User: The target is the lysozyme inhibitor LprI N-terminal domain-containing protein from Ralstonia insidiosa, or possibly one domain of it.

Target sequence: MKEVWERNRLPTTTAQPAQQPSIDPWTAELARQADARIARQNAEAQTQQATIQRRSLNAGRCAELANDRNIITEWLRTAGSDADRARFRVLMQVNQSDLVRYGC

Starting nanobody: QVQLVETGGGLVQAGGSLRLSCVASGGTSSIKTMGWFRQAPGKERDFVAGIILSVGITYYQDSVKGRFTISRDNAKNTVYLQMNSLKPEDTAVYYCKASRSVDIYIPSYSDVWGRGTLVTVSS

The two are predicted to dock like this:
């Protein structure tokens, strides 16, 4: 992943003000793509770190929700009627909503 | 904080019936299940019946199936245990439990218990 683009990475280096370099369109586009990739990577890292912090604060609740999901999954696997399966799907939807709410 | 109040216990002859009620109050929106456990003198507290409040699915200990019925009134935050065909073996303190987990059988630290109501079945 660090291959050619790392060597060709034109960071937002300040070009000399009196000389705006004649950058061909291909080189300018590559620089924009590299900047966009870095921005996405930073945003993803920040999101991941925020998720980890929220999980640490809610660890007890998240463990309960994970255990509940395992139980509901088994009920779905063994349900004997369509009515029970429908009810268990409702419980799974609530469980998923709670997992999102607590950052699990 | 969730609080549970049981009512309806008492003395009844074998073959008789009782109806227990458990009213939940406080922050009840997180409660997913309610149920009944019982403890006879010298014995451990055992599961009797449970209900998943949002979907109305019920579970029973084998020894009470066909005789006991758990039901709910979500508008009143109340769960009932109708006990029919009572036997002396049913004599116990009956406890209401509320849980924010779907795990009906295994109590957890976060579960809330009522004070209990005594049911005595005489022969």
């Amino acid at each position: 992943m660090k291959e050619v683009w790392e060597r060709n990475r034109l960071p937002t280096t300040t070009a000399q003000p009196a000389q705006q370099p004649s950058i061909d369109p291909w080189t300018a586009e590559l620089a924009r793509q590299a900047d966009a990739r870095i921005a996405r990577q930073n945003a993803e890292a920040q999101t991941q770190q925020a998720t980890i912090q929220r999980r640490s604060l809610n660890a007890g609740r998240c463990a309960e929700l994970a255990n509940d999901r395992n139980i509901i999954t088994e009920w779905l696997r063994t349900a004997g009627s369509d009515a029970d399966r429908a009810r268990f799907r409702v419980l799974m939807q609530v469980n998923q909503s709670d997992l999102v709410r607590y950052g699990c | 904080q969730v609080q549970l109040v049981e009512t309806g216990g008492g003395l009844v002859q074998a073959g008789g019936s009782l109806r227990l009620s458990c009213v939940a109050s406080g922050g009840t929106s997180s409660i997913k299940t309610m149920g009944w456990f019982r403890q006879a003198p010298g014995k451990e507290r055992d599961f009797v019946a449970g209900i998943i409040l949002s979907v109305g699915i019920t579970y029973y200990q084998d020894s009470v199936k066909g005789r006991f019925t758990i039901s709910r009134d979500n508008a009143k935050n109340t769960v009932y245990l109708q006990m029919n065909s009572l036997k002396p073996e049913d004599t116990a303190v009956y406890y209401c439990k509320a849980s924010r987990s779907v795990d009906i059988y295994i109590p957890s630290y976060s579960d809330v218990w009522g004070r209990g109501t005594l049911v005595t079945v005489s022969s």

Where is the site?

Expert: It is a helical surface on the target, with acidic Glu64 and Asp68 near Arg61, and hydrophobic Ile71, Trp75 and Leu91 toward Arg87. All structures and outcomes here are computed predictions, not laboratory measurements. Numbering is sequential along each chain, with no antibody scheme.

Initially, the binder's CDR1 Lys32 pairs with target Asp68 and Asp98. CDR2 lies against target Trp75, Arg87, Phe88 and Leu91, while CDR3 reaches from Arg61 to Trp75.

User: What happens with I52Y/I57F?

Expert: This candidate far outperforms the start in silico and becomes the running best. In CDR2, Ile52 touches target Trp75 and Leu91, whereas Tyr52 keeps only Leu91. Phe57 retains isoleucine's contact with target Arg87 and trades Phe88 for Val90 and Leu91.

The binder also shifts. Its Thr58 backbone now hydrogen-bonds to target Arg87, its Val102 reaches Ile72 and its Asp103 meets Trp75. Binder Lys32 leaves target Arg61 and Asp98, and Val55 leaves Arg87. The rings may cover the hydrophobic patch better, though neither can be credited alone.

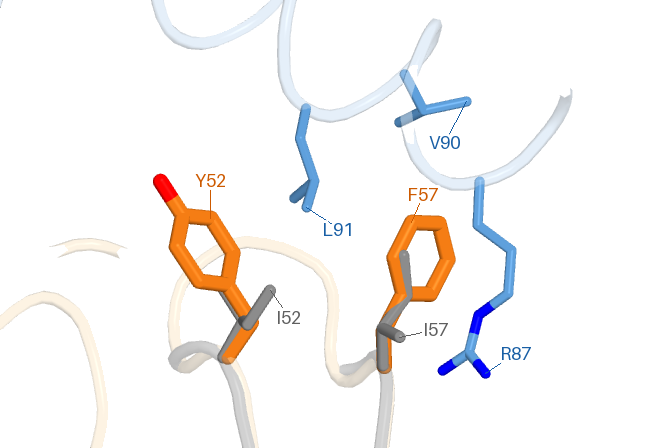
I52Y/I57F near target Arg87, Val90 and Leu91, with the old binder laid onto the new pose, old side chains gray, new ones orange and target residues blue. Throughout, dashed lines are the polar contacts of just the one model drawn; only those that persist from model to model count as bonds in the text.

User: And F57M/D103S?

Expert: It is far inferior to the running best by the score. Binder Phe57 rests against target Arg87, Val90 and Leu91, and CDR3 Asp103 against Ile71 and Trp75. Flexible methionine and small serine may fill those spaces poorly, but the candidate has no reliable pose to confirm it.

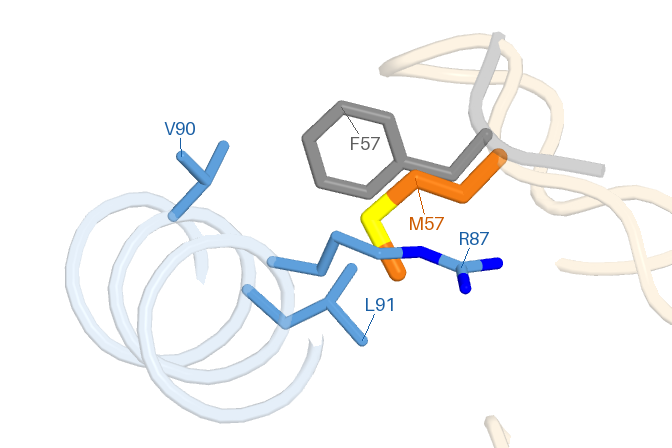
F57M beside target Arg87, Val90 and Leu91.

User: How does S30R/T33V/I106L fare?

Expert: It outperforms the running best in silico, and all three substitutions carry forward. In CDR1, Ser30 has no stable contact, but Arg30 forms a salt bridge with target Glu64, hydrogen-bonds to the Gly60 backbone and lies against Arg61 despite their shared charge. Binder position 33 stays off the target, and Leu106 in CDR3 touches target Ile71 as isoleucine does. Arg30 is the likeliest contributor, although it is not isolated.

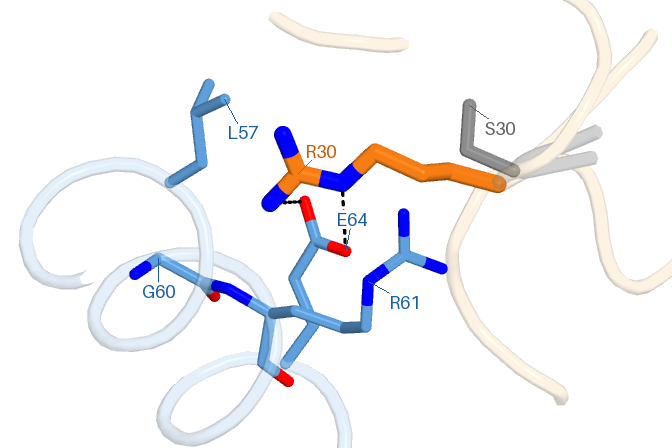
S30R with target Gly60, Arg61 and Glu64.

User: What about S54L/S101Y?

Expert: In silico it underperforms by a wide margin. CDR2 Ser54 only grazes target Val94, while CDR3 Ser101 hydrogen-bonds to target Asp68. A bulky tyrosine may not fit where serine makes that bond, but the new placement is uncertain and leucine could also be responsible.

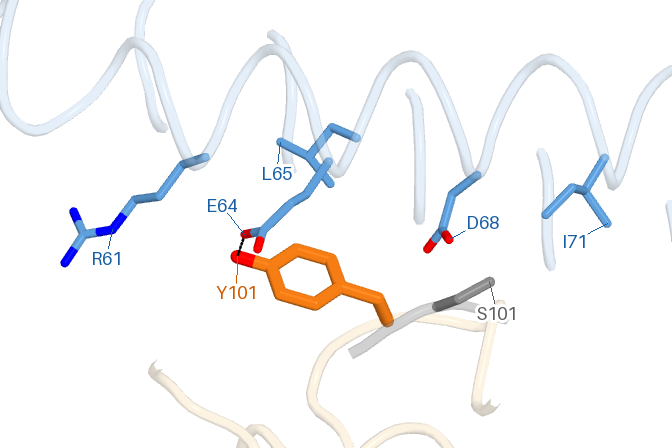
S101Y among target Glu64, Leu65, Asp68 and Ile71.

User: What does T58D/R100K/L106I do?

Expert: The candidate is inferior by the score. In CDR2, Asp58 keeps threonine's backbone hydrogen bond to target Arg87 and adds a salt bridge. In CDR3, however, Lys100 touches target Glu64 without arginine's salt bridge, and Ile106 loses leucine's contact with target Ile71. The losses may outweigh the new charge pair.

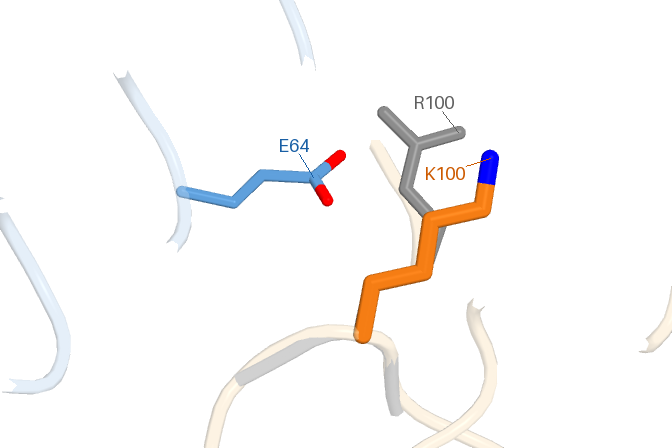
R100K next to target Glu64.

User: And I31T/Y109S/S110K?

Expert: This one is superior by the score and becomes the running best. Position 31 in CDR1 and positions 109 and 110 in CDR3 make no lasting contact with the target before or after, so the contacts do not explain the gain.

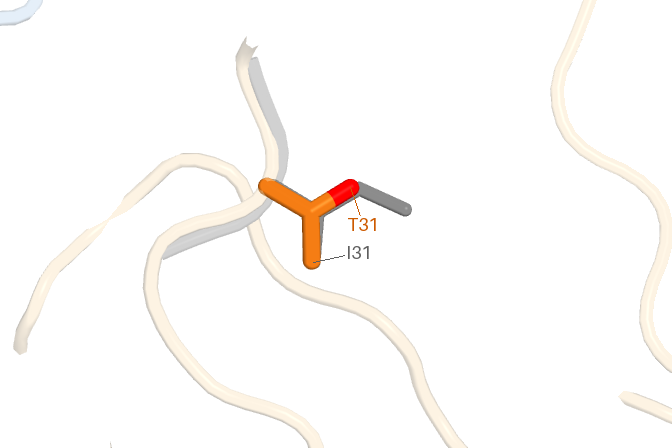
I31T, with no target residue near enough to draw.

User: How about Y52L/T58L/L106F?

Expert: It greatly underperforms the new running best in silico. Binder Tyr52 sits against target Leu91, whereas Leu52 merely brushes Leu91 and Trp75. Binder position 58 loses its backbone bond to target Arg87. Binder Phe106 meets target Asn67 in place of leucine's faint contact with Ile71, and binder Val55 settles against Leu91. Those additions apparently cannot make up for the CDR2 losses.

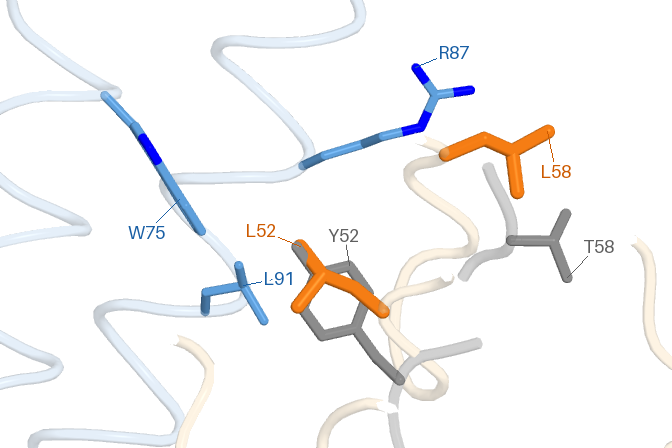
Y52L/T58L with target Trp75, Arg87 and Leu91.

User: What comes of R30E/Y52M?

Expert: By the score, it is far inferior. Binder Glu30 gives up arginine's salt bridge to target Glu64 and hydrogen-bonds to target Tyr102. Binder Lys32 moves from target Asp68 to Asp98, close to the positive Arg61. In CDR2, Met52 keeps target Leu91 and adds Trp75, and Val55 gains Val90, but Phe57 loses Val90 and Leu91. Reversing the charge plausibly pushes CDR1 off the acidic patch, though the CDR2 changes may matter too.

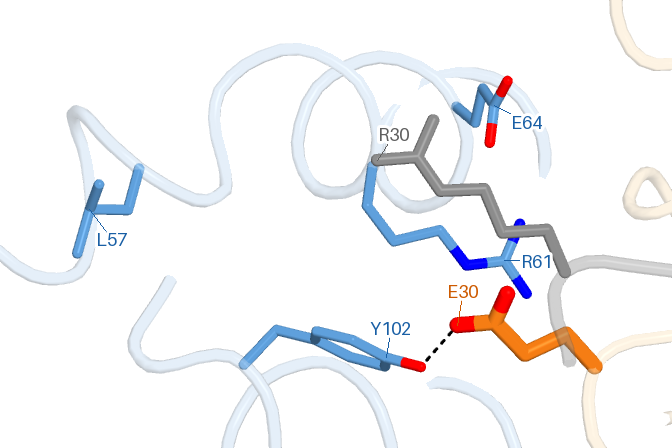
R30E near target Arg61, Glu64 and Tyr102.

User: And T58I/L106M?

Expert: This pair underperforms heavily in silico. Binder Thr58 bonds to target Arg87 through its backbone, and binder Leu106 hardly reaches target Ile71. The candidate cannot be placed with confidence, and those old contacts do not readily explain so large a drop.

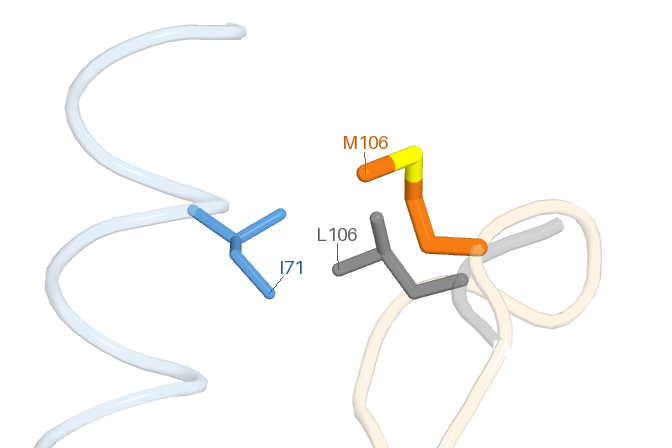
L106M beside target Ile71, with the variant laid onto the earlier design's pose.

User: How does R30S/K32R/F57I compare?

Expert: It is much inferior to the running best by the score. The pose shifts, and binder Ser30 makes a backbone hydrogen bond to target Arg61 but lacks the Glu64 salt bridge. Binder Arg32 pairs with target Asp98 instead of Asp68, and both it and binder Arg100 lie near target Arg61. Binder Ile57 keeps target Arg87 and Val90 but loses Leu91. Poorer charge matching and thinner packing may both contribute.

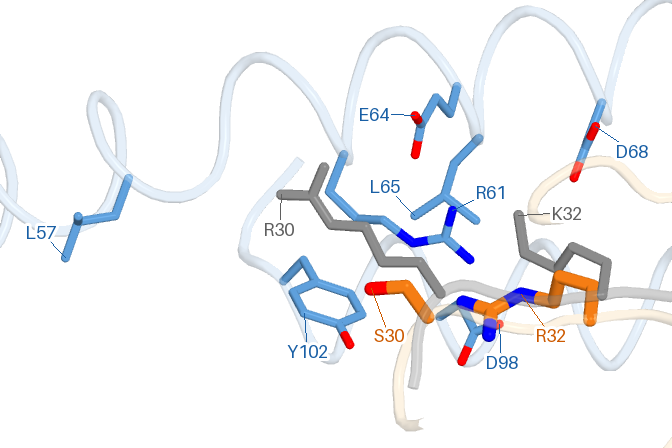
R30S/K32R with target Arg61, Glu64, Asp68 and Asp98.

User: What about R30K/S54P/L106N?

Expert: In silico, it underperforms severely. Binder Lys30 keeps the charge but not the bridge to target Glu64, only skimming target Arg61 and Tyr102. Binder Lys32 again swaps target Asp68 for Asp98 and approaches Arg61. In CDR2, Pro54 meets target Leu91 where serine grazes Val94, and Val55 gains Val90, while CDR3 Asn106 has no stable contact. Positive charge alone seems insufficient at position 30, though proline could also reshape CDR2.

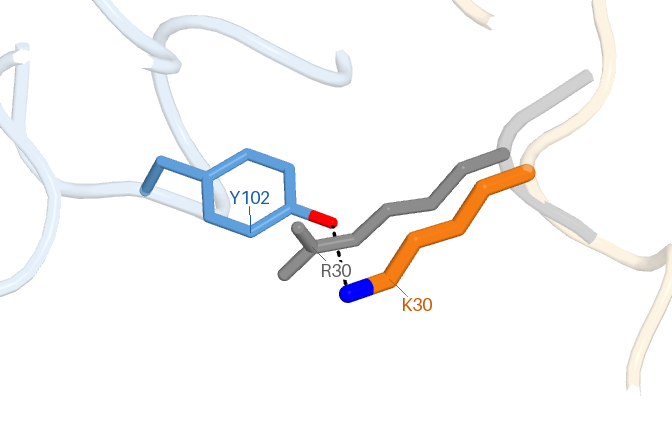
R30K near target Tyr102, with the old binder laid onto the new pose.

User: And S29G/F57H?

Expert: The result is far inferior by the score. CDR1 Ser29 only brushes target Arg61, whereas binder Phe57 covers target Arg87, Val90 and Leu91. No dependable pose emerges. Histidine may be too polar for that patch, and glycine may loosen CDR1.

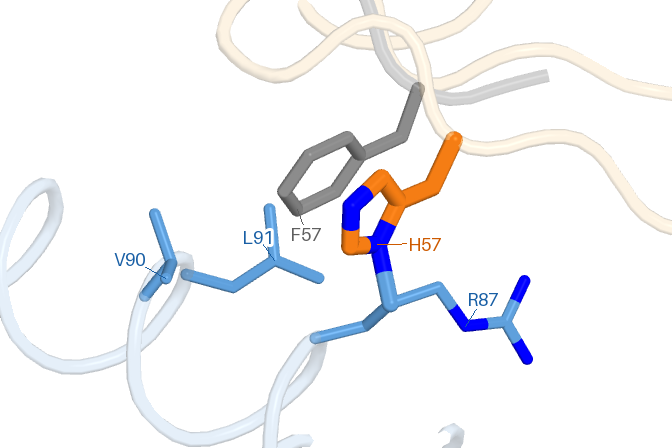
F57H beside target Arg87, Val90 and Leu91.

User: What happens with R30Y/V55P/V102G?

Expert: It underperforms sharply in silico, with no trustworthy pose. Binder Val102 nestles among target Asp68, Ile71, Ile72 and Trp75, its backbone bonded to Asp68, and glycine has no side chain to fill that space. The candidate also gives up the charge of binder Arg30 and puts proline where Val55 skims target Val90, Leu91 and Val94, so the cause may be shared.

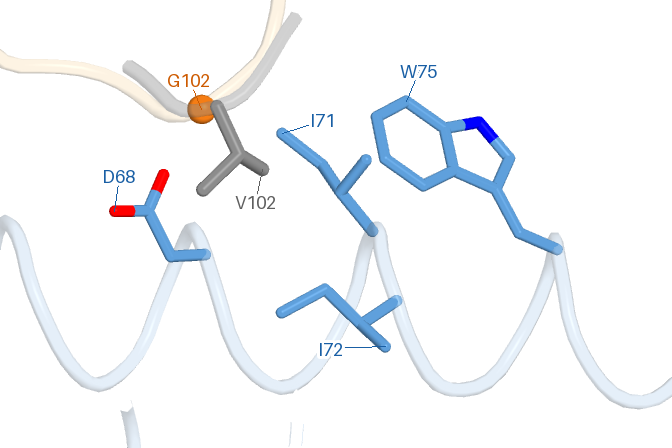
V102G among target Asp68, Ile71, Ile72 and Trp75, with the variant laid onto the earlier design's pose.

User: How about R30S/Y52L/D103N?

Expert: By the score it is inferior, and by a long way. It replaces the binder's arginine at target Glu64, its tyrosine at Leu91 and its aspartate at Ile71 and Trp75. The new contacts are too uncertain to read, but losing a salt bridge and an aromatic ring is a plausible cost.

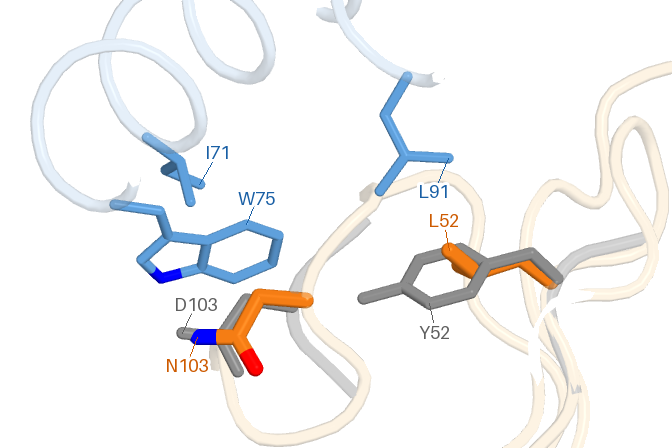
Y52L/D103N near target Ile71, Trp75 and Leu91, with the variant laid onto the earlier design's pose.

User: And R30Y/R100Y/D103L?

Expert: The running best far outperforms it in silico. Both binder arginines form salt bridges with target Glu64, which neutral tyrosines cannot do. Leucine might seem suited to the place binder Asp103 holds against target Ile71 and Trp75, but the combination yields no convincing pose.

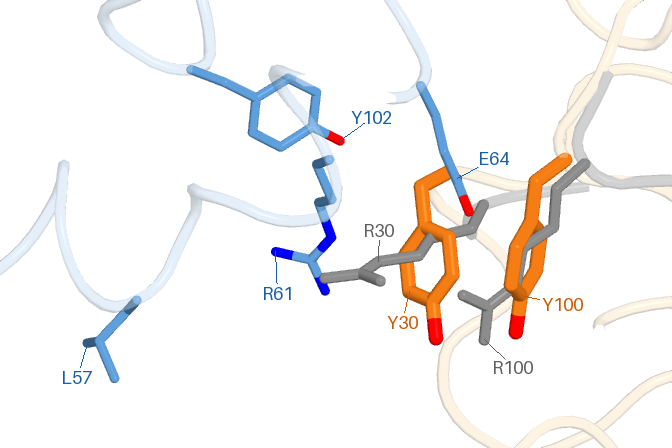
R30Y/R100Y with target Arg61, Glu64 and Tyr102.

User: What does Y52S/S54Y/D103N do?

Expert: It proves far inferior by the score. Binder Ser52 loses tyrosine's contact with target Leu91. Binder Tyr54 only grazes target Val94, as serine does, along with Asp98. Binder Asn103 preserves the packing against target Ile71 and Trp75, which suggests the lost ring at position 52 as the main cost.

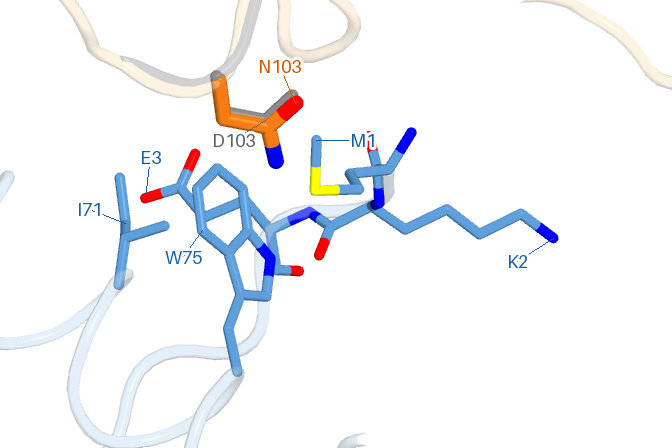
D103N with target Ile71, Trp75 and the N-terminal Met1, Lys2 and Glu3.

User: How does Y52E/R100Y/D103V fare?

Expert: It underperforms greatly in silico. Glutamate puts a charge where binder Tyr52 meets the hydrophobic target Leu91, tyrosine removes a positive partner of target Glu64, and valine replaces the aspartate beside target Ile71 and Trp75. The first two look chemically unfavorable, but without a reliable pose that remains an inference.

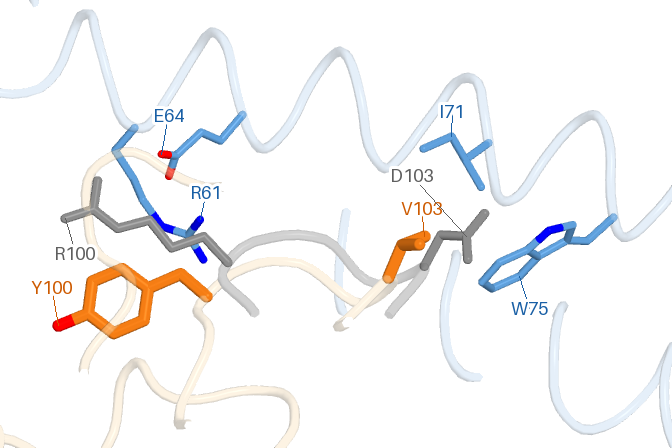
R100Y/D103V near target Arg61, Glu64, Ile71 and Trp75.

User: Which design is best overall?

Expert: The one carrying S30R/I31T/T33V/I52Y/I57F/I106L/Y109S/S110K. It is far superior to the start by the score, and its interface is predicted with confidence.

Final sequence: QVQLVETGGGLVQAGGSLRLSCVASGGTSRTKVMGWFRQAPGKERDFVAGIYLSVGFTYYQDSVKGRFTISRDNAKNTVYLQMNSLKPEDTAVYYCKASRSVDIYLPSSKDVWGRGTLVTVSS

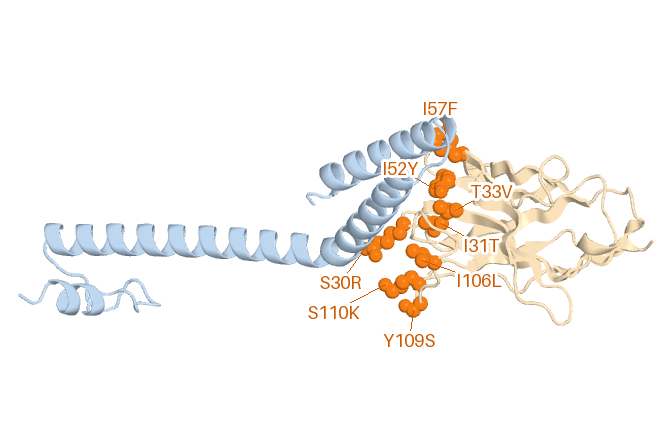
The whole final complex, with the target pale blue, the binder pale orange and side chains that differ from the start as orange spheres.

User: What does this target want from a binder?

Expert: The predictions favor positive side chains at the acidic patch: binder Arg30 and Arg100 pairing with target Glu64, and binder Lys32 with target Asp68. In CDR3, they favor a small hydrogen-bonding Ser101 at target Asp68, a compact hydrophobic Val102 against Ile71, Ile72 and Trp75, and Asp103 alongside. In CDR2, they favor aromatic Tyr52 and Phe57 around target Leu91, with the Thr58 backbone bonded to target Arg87.

They disfavor neutralizing or reversing those positive charges, replacing the rings with smaller or more polar groups, enlarging binder Ser101 or stripping binder Val102. Even swaps between lysine and arginine accompany lost salt bridges. Since every candidate combines substitutions, these preferences at single positions remain inferences.